# Mutating a minibinder against ribosomal protein eS24

The target is small ribosomal subunit protein eS24 from a Thermoprotei archaeon.

Target sequence: MERPYQVDIKEDRVNKLLGRREVKLIIRHEFRGTPSRRDVKEILSKIFDIPPENIYIRRIETIYGSCISEVHAHLYFDKERGEALEPEYIKERDRRGEEK

Starting binder: GEEERAKSNKLLALLEELVDIFMEYEDMRHNFGGPEESKEFRKLKKKFLKKAKKILKFIKKIKNKKAKKFVMEIIDEMMSAVNQ

This is the structural model for those sequences.
């Protein structure tokens, strides 16, 4: 029996100037740990049909003592824009998440 | 190195702030139905121009040509809209 994440999109805004979609979502992860950045990228990739490499997780914040996490993410329309416009520390953090 | 990464991160943060200001400007312009300028609208326009000028000065220090190109294109688009 699988225990899928329950996802609720709280904000979804297209920023045409920056060439990205800006999303805030709530993930309920009862009986599971806080979702990894890789898990969140896969979720968003399926929802918005955007490659995971175009997705940058700005923040994952689990509410203290709960199974609820708030996620702030940027989903770029093309990879080149994300590589150019996202801060290096975000890209480094995402790399660590991919490696394990 | 690390100094260049710090400059690039700062540039990107400044750009995001500028875009937020511009989007507020555009929202205010649309909601007031035209070119009429309120005190609040003029204040927001000045805030945008001041920040844009700061970024245009700072960006000269940036060596990353691809990021520089994108940032300049985005700023030029906003400046064109504000100056019409």
């Amino acid at each position: 029996m699988e225990r899928p994440y329950q996802v609720d999109i709280k904000e979804d805004r297209v920023n045409k100037l920056l060439g990205r979609r800006e999303v805030k979502l709530i993930i309920r992860h009862e009986f599971r740990g806080t979702p990894s950045r890789r898990d969140v990228k896969e979720i968003l990739s399926k929802i918005f049909d955007i490659p995971p490499e175009n997705i940058y997780i700005r923040r994952i914040e689990t509410i203290y003592g709960s199974c609820i996490s708030e996620v702030h993410a940027h989903l770029y329309f093309d990879k080149e824009r994300g590589e150019a416009l996202e801060p290096e520390y975000i890209k480094e953090r995402d790399r660590r998440g991919e490696e394990k | 190195g690390e100094e260049e990464r710090a400059k690039s991160n700062k540039l990107l943060a400044l750009l995001e702030e500028l875009v937020d200001i511009f989007m507020e400007y555009e929202d205010m312009r649309h909601n007031f139905g035209g070119p009429e300028e309120s005190k609040e609208f003029r204040k927001l326009k000045k805030k945008f121009l001041k920040k844009a000028k700061k970024i245009l000065k700072f960006i000269k220090k940036i060596k990353n040509k691809k990021a520089k190109k994108f940032v300049m294109e985005i700023i030029d688009e906003m400046m064109s809209a504000v100056n019409q």

Every structure and binding effect described here is predicted by computation, not measured.

## Leucine 12 to methionine, leucine 15 to alanine, glutamate 77 to arginine

Together, these mutations are expected to hurt binding. In the starting binder, Leu12 and Leu15 on helix 1 rest against the target's Leu85/Glu86 and Leu18, respectively, while Glu77 on helix 3 meets its Leu17. The variant has no reliable modelled placement, so its new contacts are unknown. Alanine may leave Leu18 poorly covered, but any of the three could be responsible.

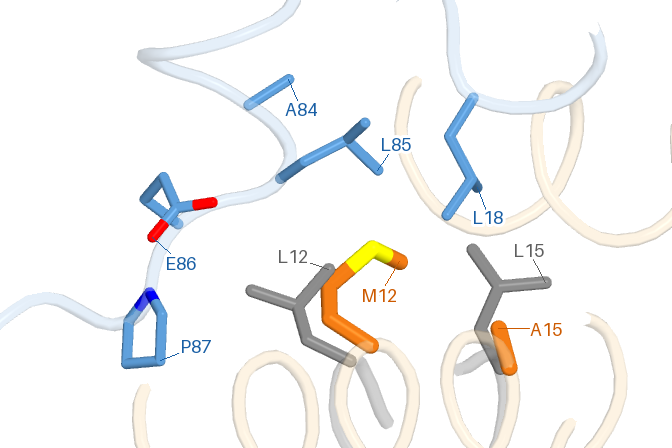
Leucine 12 to methionine and leucine 15 to alanine near target Leu18 and Leu85, with old side chains gray, new ones orange and target residues blue. Dashes in these pictures mark polar contacts in a single prediction; some don't hold up in repeat predictions, and the text doesn't count them.

## Isoleucine 74 to leucine

This mutation is expected to hurt, conservative though it looks. The binder's Ile74, on helix 3, lies against Leu17 in a target loop, and with leucine the complex becomes uncertain. The two side chains are equally large but branch at different carbons, which suggests that shape matters here.

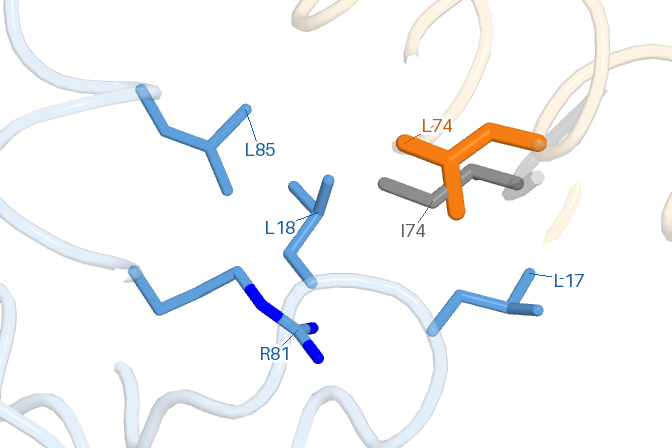
Isoleucine 74 to leucine, with target Leu17, Leu18 and Leu85.

## Arginine 5 to methionine, leucine 12 to valine, leucine 15 to glutamate

A large loss of binding is expected from this trio, which yields no dependable pose. Methionine cannot keep the salt bridge between binder Arg5 and target Glu92, valine shortens the side chain facing target Leu85, and glutamate brings a charge to the target's hydrophobic Leu18. Each is a plausible cost.

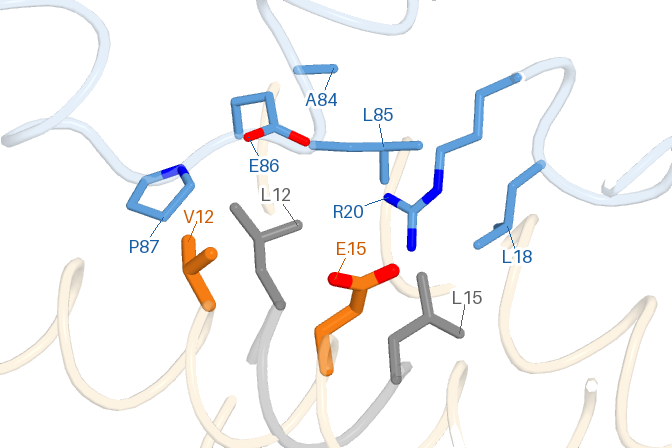
Leucine 12 to valine and leucine 15 to glutamate, with target Leu18, Leu85 and Glu86.

## Leucine 12 to methionine

Alone, this mutation is expected to make little difference. Met12 keeps contact with target Leu85 but loses Glu86. Elsewhere, binder Phe70 shifts from target Ala84 to Leu85, and the Arg5 salt bridge drops out. Since methionine is tolerated, the first variant's loss probably involves position 15 or 77. The starting binder remains the current lead.

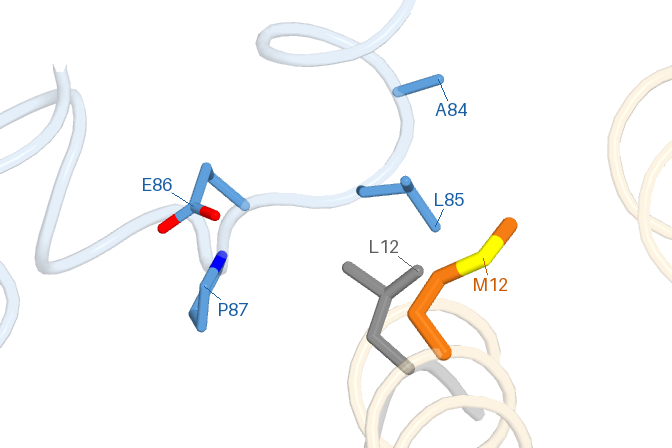
Leucine 12 to methionine, with target Leu85 and Glu86.

## Glutamate 16 to threonine

This single change is expected to hurt badly. Glu16, on binder helix 1, forms salt bridges with Arg20 and Arg58 on the target's strands. Short, neutral threonine can replace neither, and the variant finds no convincing placement. Those bridges apparently outweigh any repulsion between Glu16 and the nearby target Glu86.

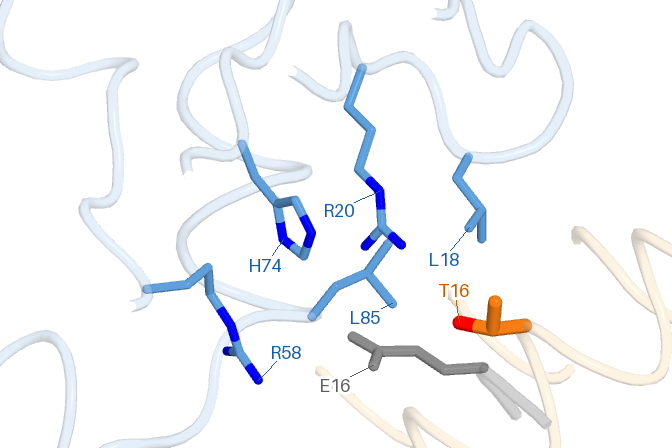
Glutamate 16 to threonine, with target Arg20 and Arg58.

## Asparagine 9 to aspartate, leucine 12 to isoleucine

The pair is expected to help and becomes the current lead. Like asparagine, binder Asp9 touches target Pro87 and hydrogen-bonds to the Glu88 backbone. Ile12 keeps target Leu85 while losing Glu86, and binder Phe70 gains Leu85. Aspartate may suit the exposed backbone NH groups where this target helix begins, but neither mutation is tested alone.

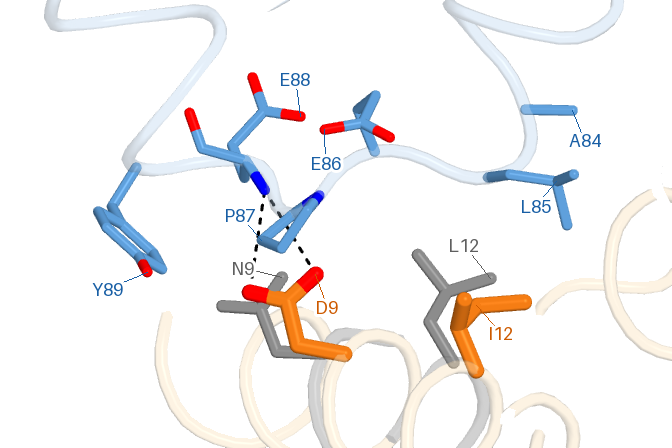
Asparagine 9 to aspartate and leucine 12 to isoleucine, with target Leu85, Pro87 and Glu88.

## Phenylalanine 70 to tyrosine

Adding this hydroxyl is expected to help greatly, and the variant takes over as the current lead. On binder helix 3, Phe70 meets target Arg81 and Leu85. Tyr70 instead lies along Glu80, Arg81 and Ala84 and hydrogen-bonds to Glu80. Binder Asp9 and Ile12 also gain contact with target Glu88 and Pro87, respectively. A ring with a polar tip seems well suited to this partly charged target helix.

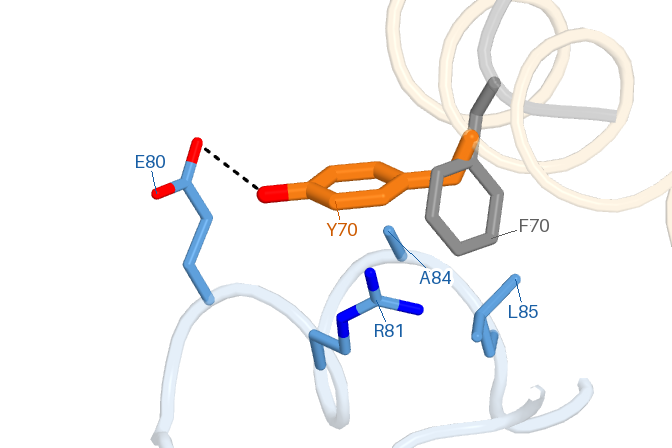
Phenylalanine 70 to tyrosine, with target Glu80, Arg81 and Ala84.

## Serine 8 to tyrosine, histidine 30 to asparagine, alanine 67 to threonine

These mutations are expected to help, and all three carry forward. Binder Ser8 has no lasting target contact, whereas Tyr8 stretches along Glu86, Pro87 and Glu88, hydrogen-bonding to Lys91 and the backbone of Glu83, Ala84 and Glu86. Binder Ala67 only grazes target Ala84, but Thr67 hydrogen-bonds to its backbone. Position 30 stays off the interface, and binder Glu16 no longer sits close to target Glu86. The new hydrogen bonds probably contribute, though the credit cannot be divided.

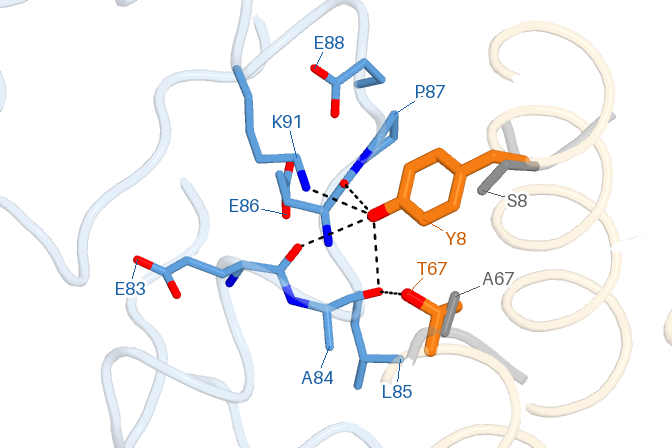
Serine 8 to tyrosine and alanine 67 to threonine, with target Glu83, Ala84, Glu86 and Lys91.

## Tyrosine 8 to arginine, methionine 23 to asparagine, phenylalanine 58 to glutamine

Little net change is expected, so the current lead stays. Binder Arg8 keeps the three backbone hydrogen bonds, but loses the ring's packing and puts a positive charge near target Lys91. Position 23 trades contact with target Asn15 for a brush with Leu17, and position 58 stays clear of the target. Donating hydrogen bonds may matter more at position 8 than being aromatic.

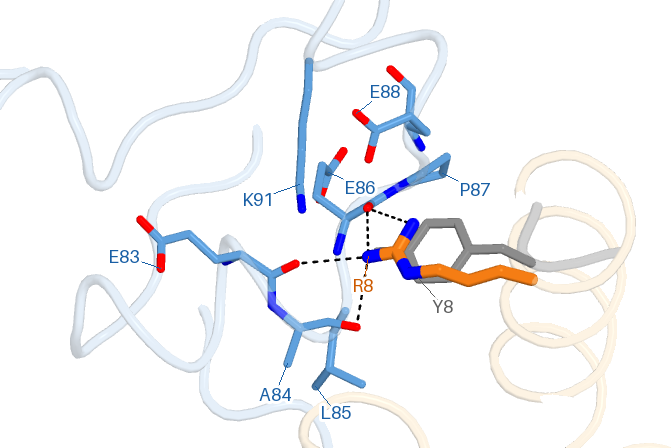
Tyrosine 8 to arginine, with target Glu83, Ala84, Glu86 and Lys91.

## Lysine 54 to alanine

Binding is expected to stay about the same. Position 54 lies on binder helix 2, where neither side chain holds a target contact. The mutation is not kept.

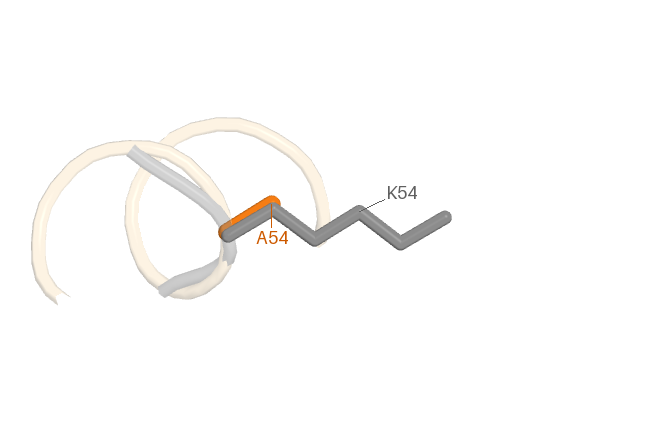
Lysine 54 to alanine, with no target residue near enough to draw.

## Methionine 23 to asparagine

By itself, this mutation is expected to be roughly neutral and is left behind. Met23, on binder helix 1, leans against target Asn15, while the shorter Asn23 only skims Asn15 and Leu17. That contact seems to contribute little.

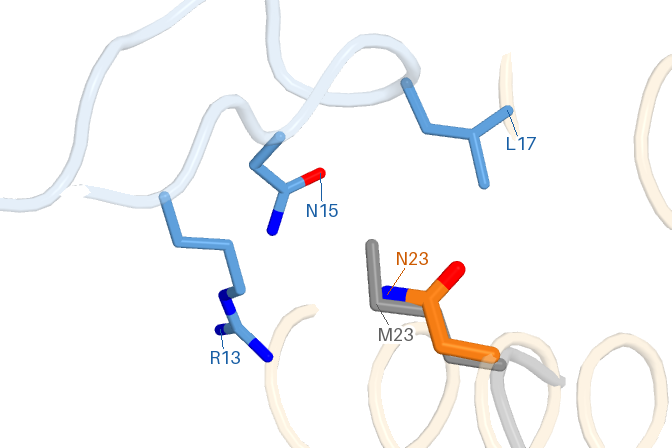
Methionine 23 to asparagine, with target Asn15 and Leu17.

## Aspartate 20 to tryptophan, tyrosine 70 to methionine, isoleucine 74 to tyrosine

This combination is expected to hurt severely, and its pose is unresolved. In the current lead, Asp20 just reaches target Arg13, Tyr70 covers Arg81 and Ala84, and Ile74 sits against Leu17 and Leu85. Losing the ring at 70 or crowding those leucines could explain the result, as could the bulky tryptophan.

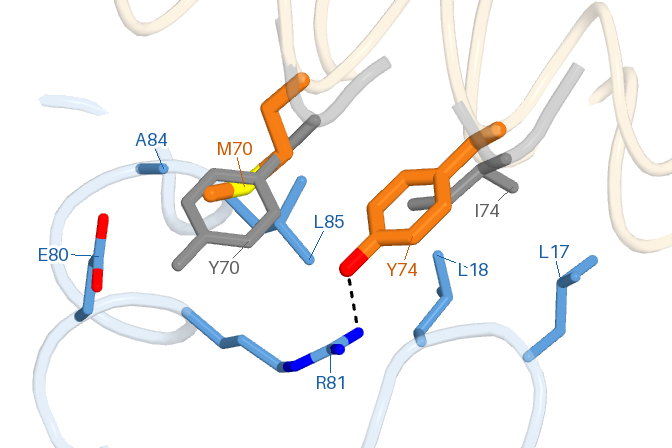
Tyrosine 70 to methionine and isoleucine 74 to tyrosine, with target Leu17, Arg81, Ala84 and Leu85.

## Methionine 72 to leucine

No real effect is expected, and the current lead stands. Although position 72 is on the binder's target-facing helix 3, neither side chain engages the target.

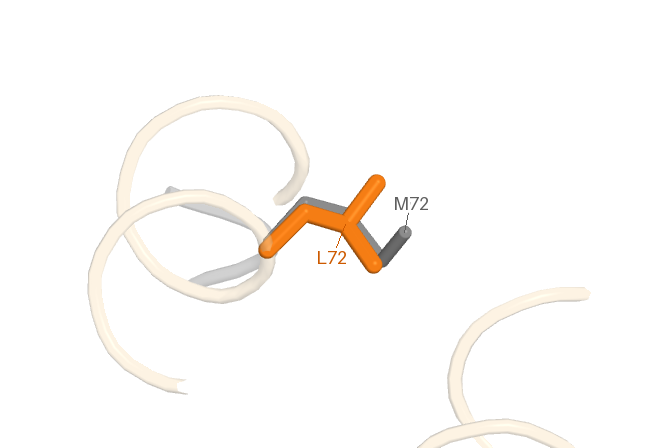
Methionine 72 to leucine, with no target residue close enough to show.

## Aspartate 9 to glycine, valine 19 to methionine, tyrosine 70 to glutamate

Binding is expected to suffer greatly, with no trustworthy pose to inspect. Glycine removes the binder side chain that now hydrogen-bonds to the backbone of target Glu88 and Tyr89. Methionine lengthens the one meeting target Leu17 and Leu18, and glutamate replaces a ring with a negative charge near target Glu80. Their separate effects are unknown.

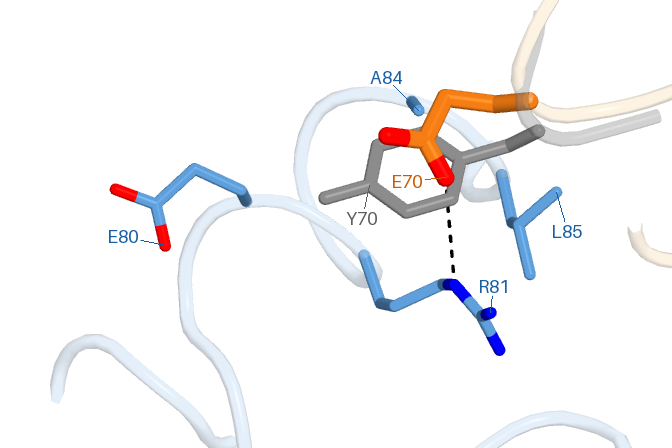
Tyrosine 70 to glutamate, with target Glu80, Arg81 and Ala84.

## Arginine 42 to lysine, isoleucine 75 to valine

These swaps are expected to leave binding essentially unchanged and are not adopted. Binder positions 42, on helix 2, and 75, on helix 3, make no persistent target contact before or after.

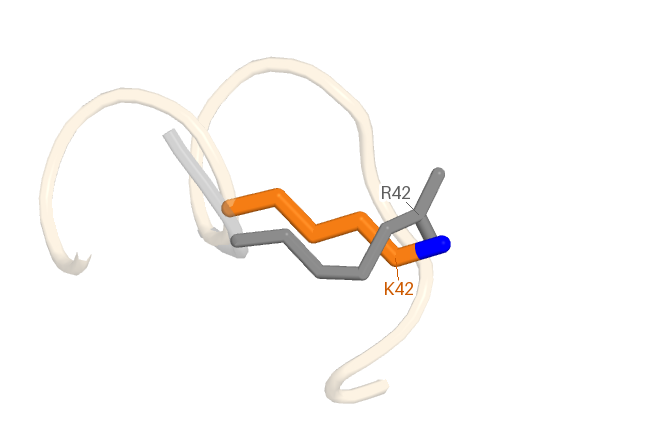
Arginine 42 to lysine, with no target residue within drawing range.

## Aspartate 9 to phenylalanine, lysine 66 to leucine, isoleucine 74 to tyrosine

The three are expected to hurt sharply, and the binder cannot be placed with confidence. Phenylalanine cannot make Asp9's hydrogen bonds, leucine alters the binder's contact with target Ala84, and tyrosine may again crowd target Leu17 and Leu85. No single cause is established.

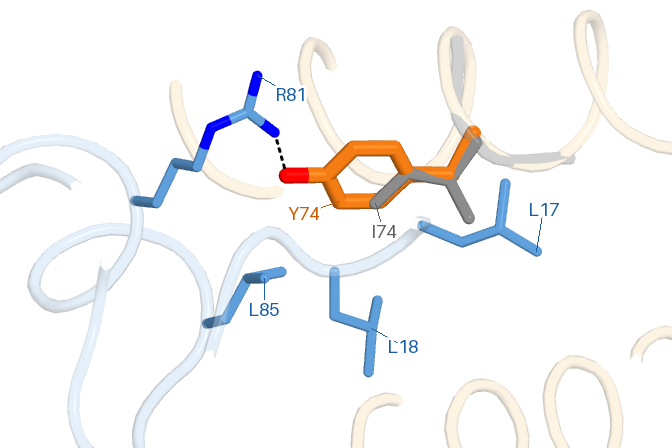
Isoleucine 74 to tyrosine, with target Leu17 and Leu85.

## What this target wants from a binder

The best design carries Tyr8, Asp9, Ile12, Asn30, Thr67 and Tyr70. It has a confidently modelled interface and is expected to bind far better than the starting binder.

Final binder: GEEERAKYDKLIALLEELVDIFMEYEDMRNNFGGPEESKEFRKLKKKFLKKAKKILKFIKKIKNKKTKKYVMEIIDEMMSAVNQ

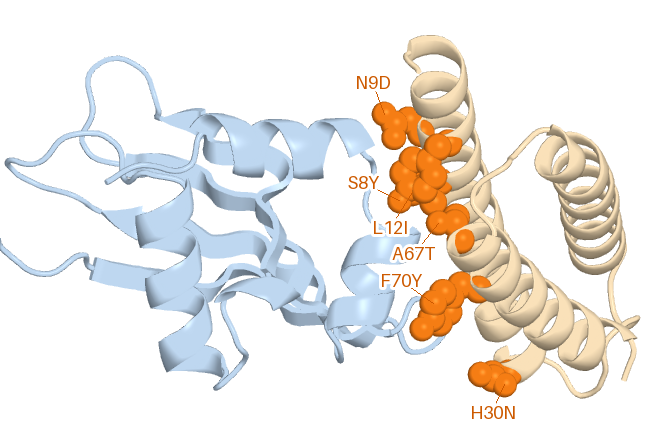
The final complex, with the target pale blue, the binder pale orange and side chains that differ from the start as orange spheres.

The predictions favor a hydrophobic center on binder helices 1 and 3. Ile12, Leu15, Val19, Phe22, Ile74 and Met78 cover the target's Leu17, Leu18 and Leu85. Position 12 tolerates some variation, whereas position 74 prefers isoleucine even to leucine.

Around that center, they favor an acidic residue at binder position 16 for target Arg20 and Arg58, and tyrosine at 70 against Arg81 and Ala84. Tyr70's hydrogen bond to Glu80 is absent from the final model, so it may not fully explain that preference. The target's backbone from Glu83 to Tyr89 suits a long hydrogen-bond donor at binder position 8, a small acceptor at 9 and threonine at 67, while binder Arg5 pairs with target Glu92.

The clearest changes to avoid are losing Glu16's charge and reshaping Ile74. Shrinking or charging Leu15, removing the polar group at 9 and losing the ring at 70 also look risky, though these appear only in combinations. Mutations confined to positions away from the interface bring no predicted gain.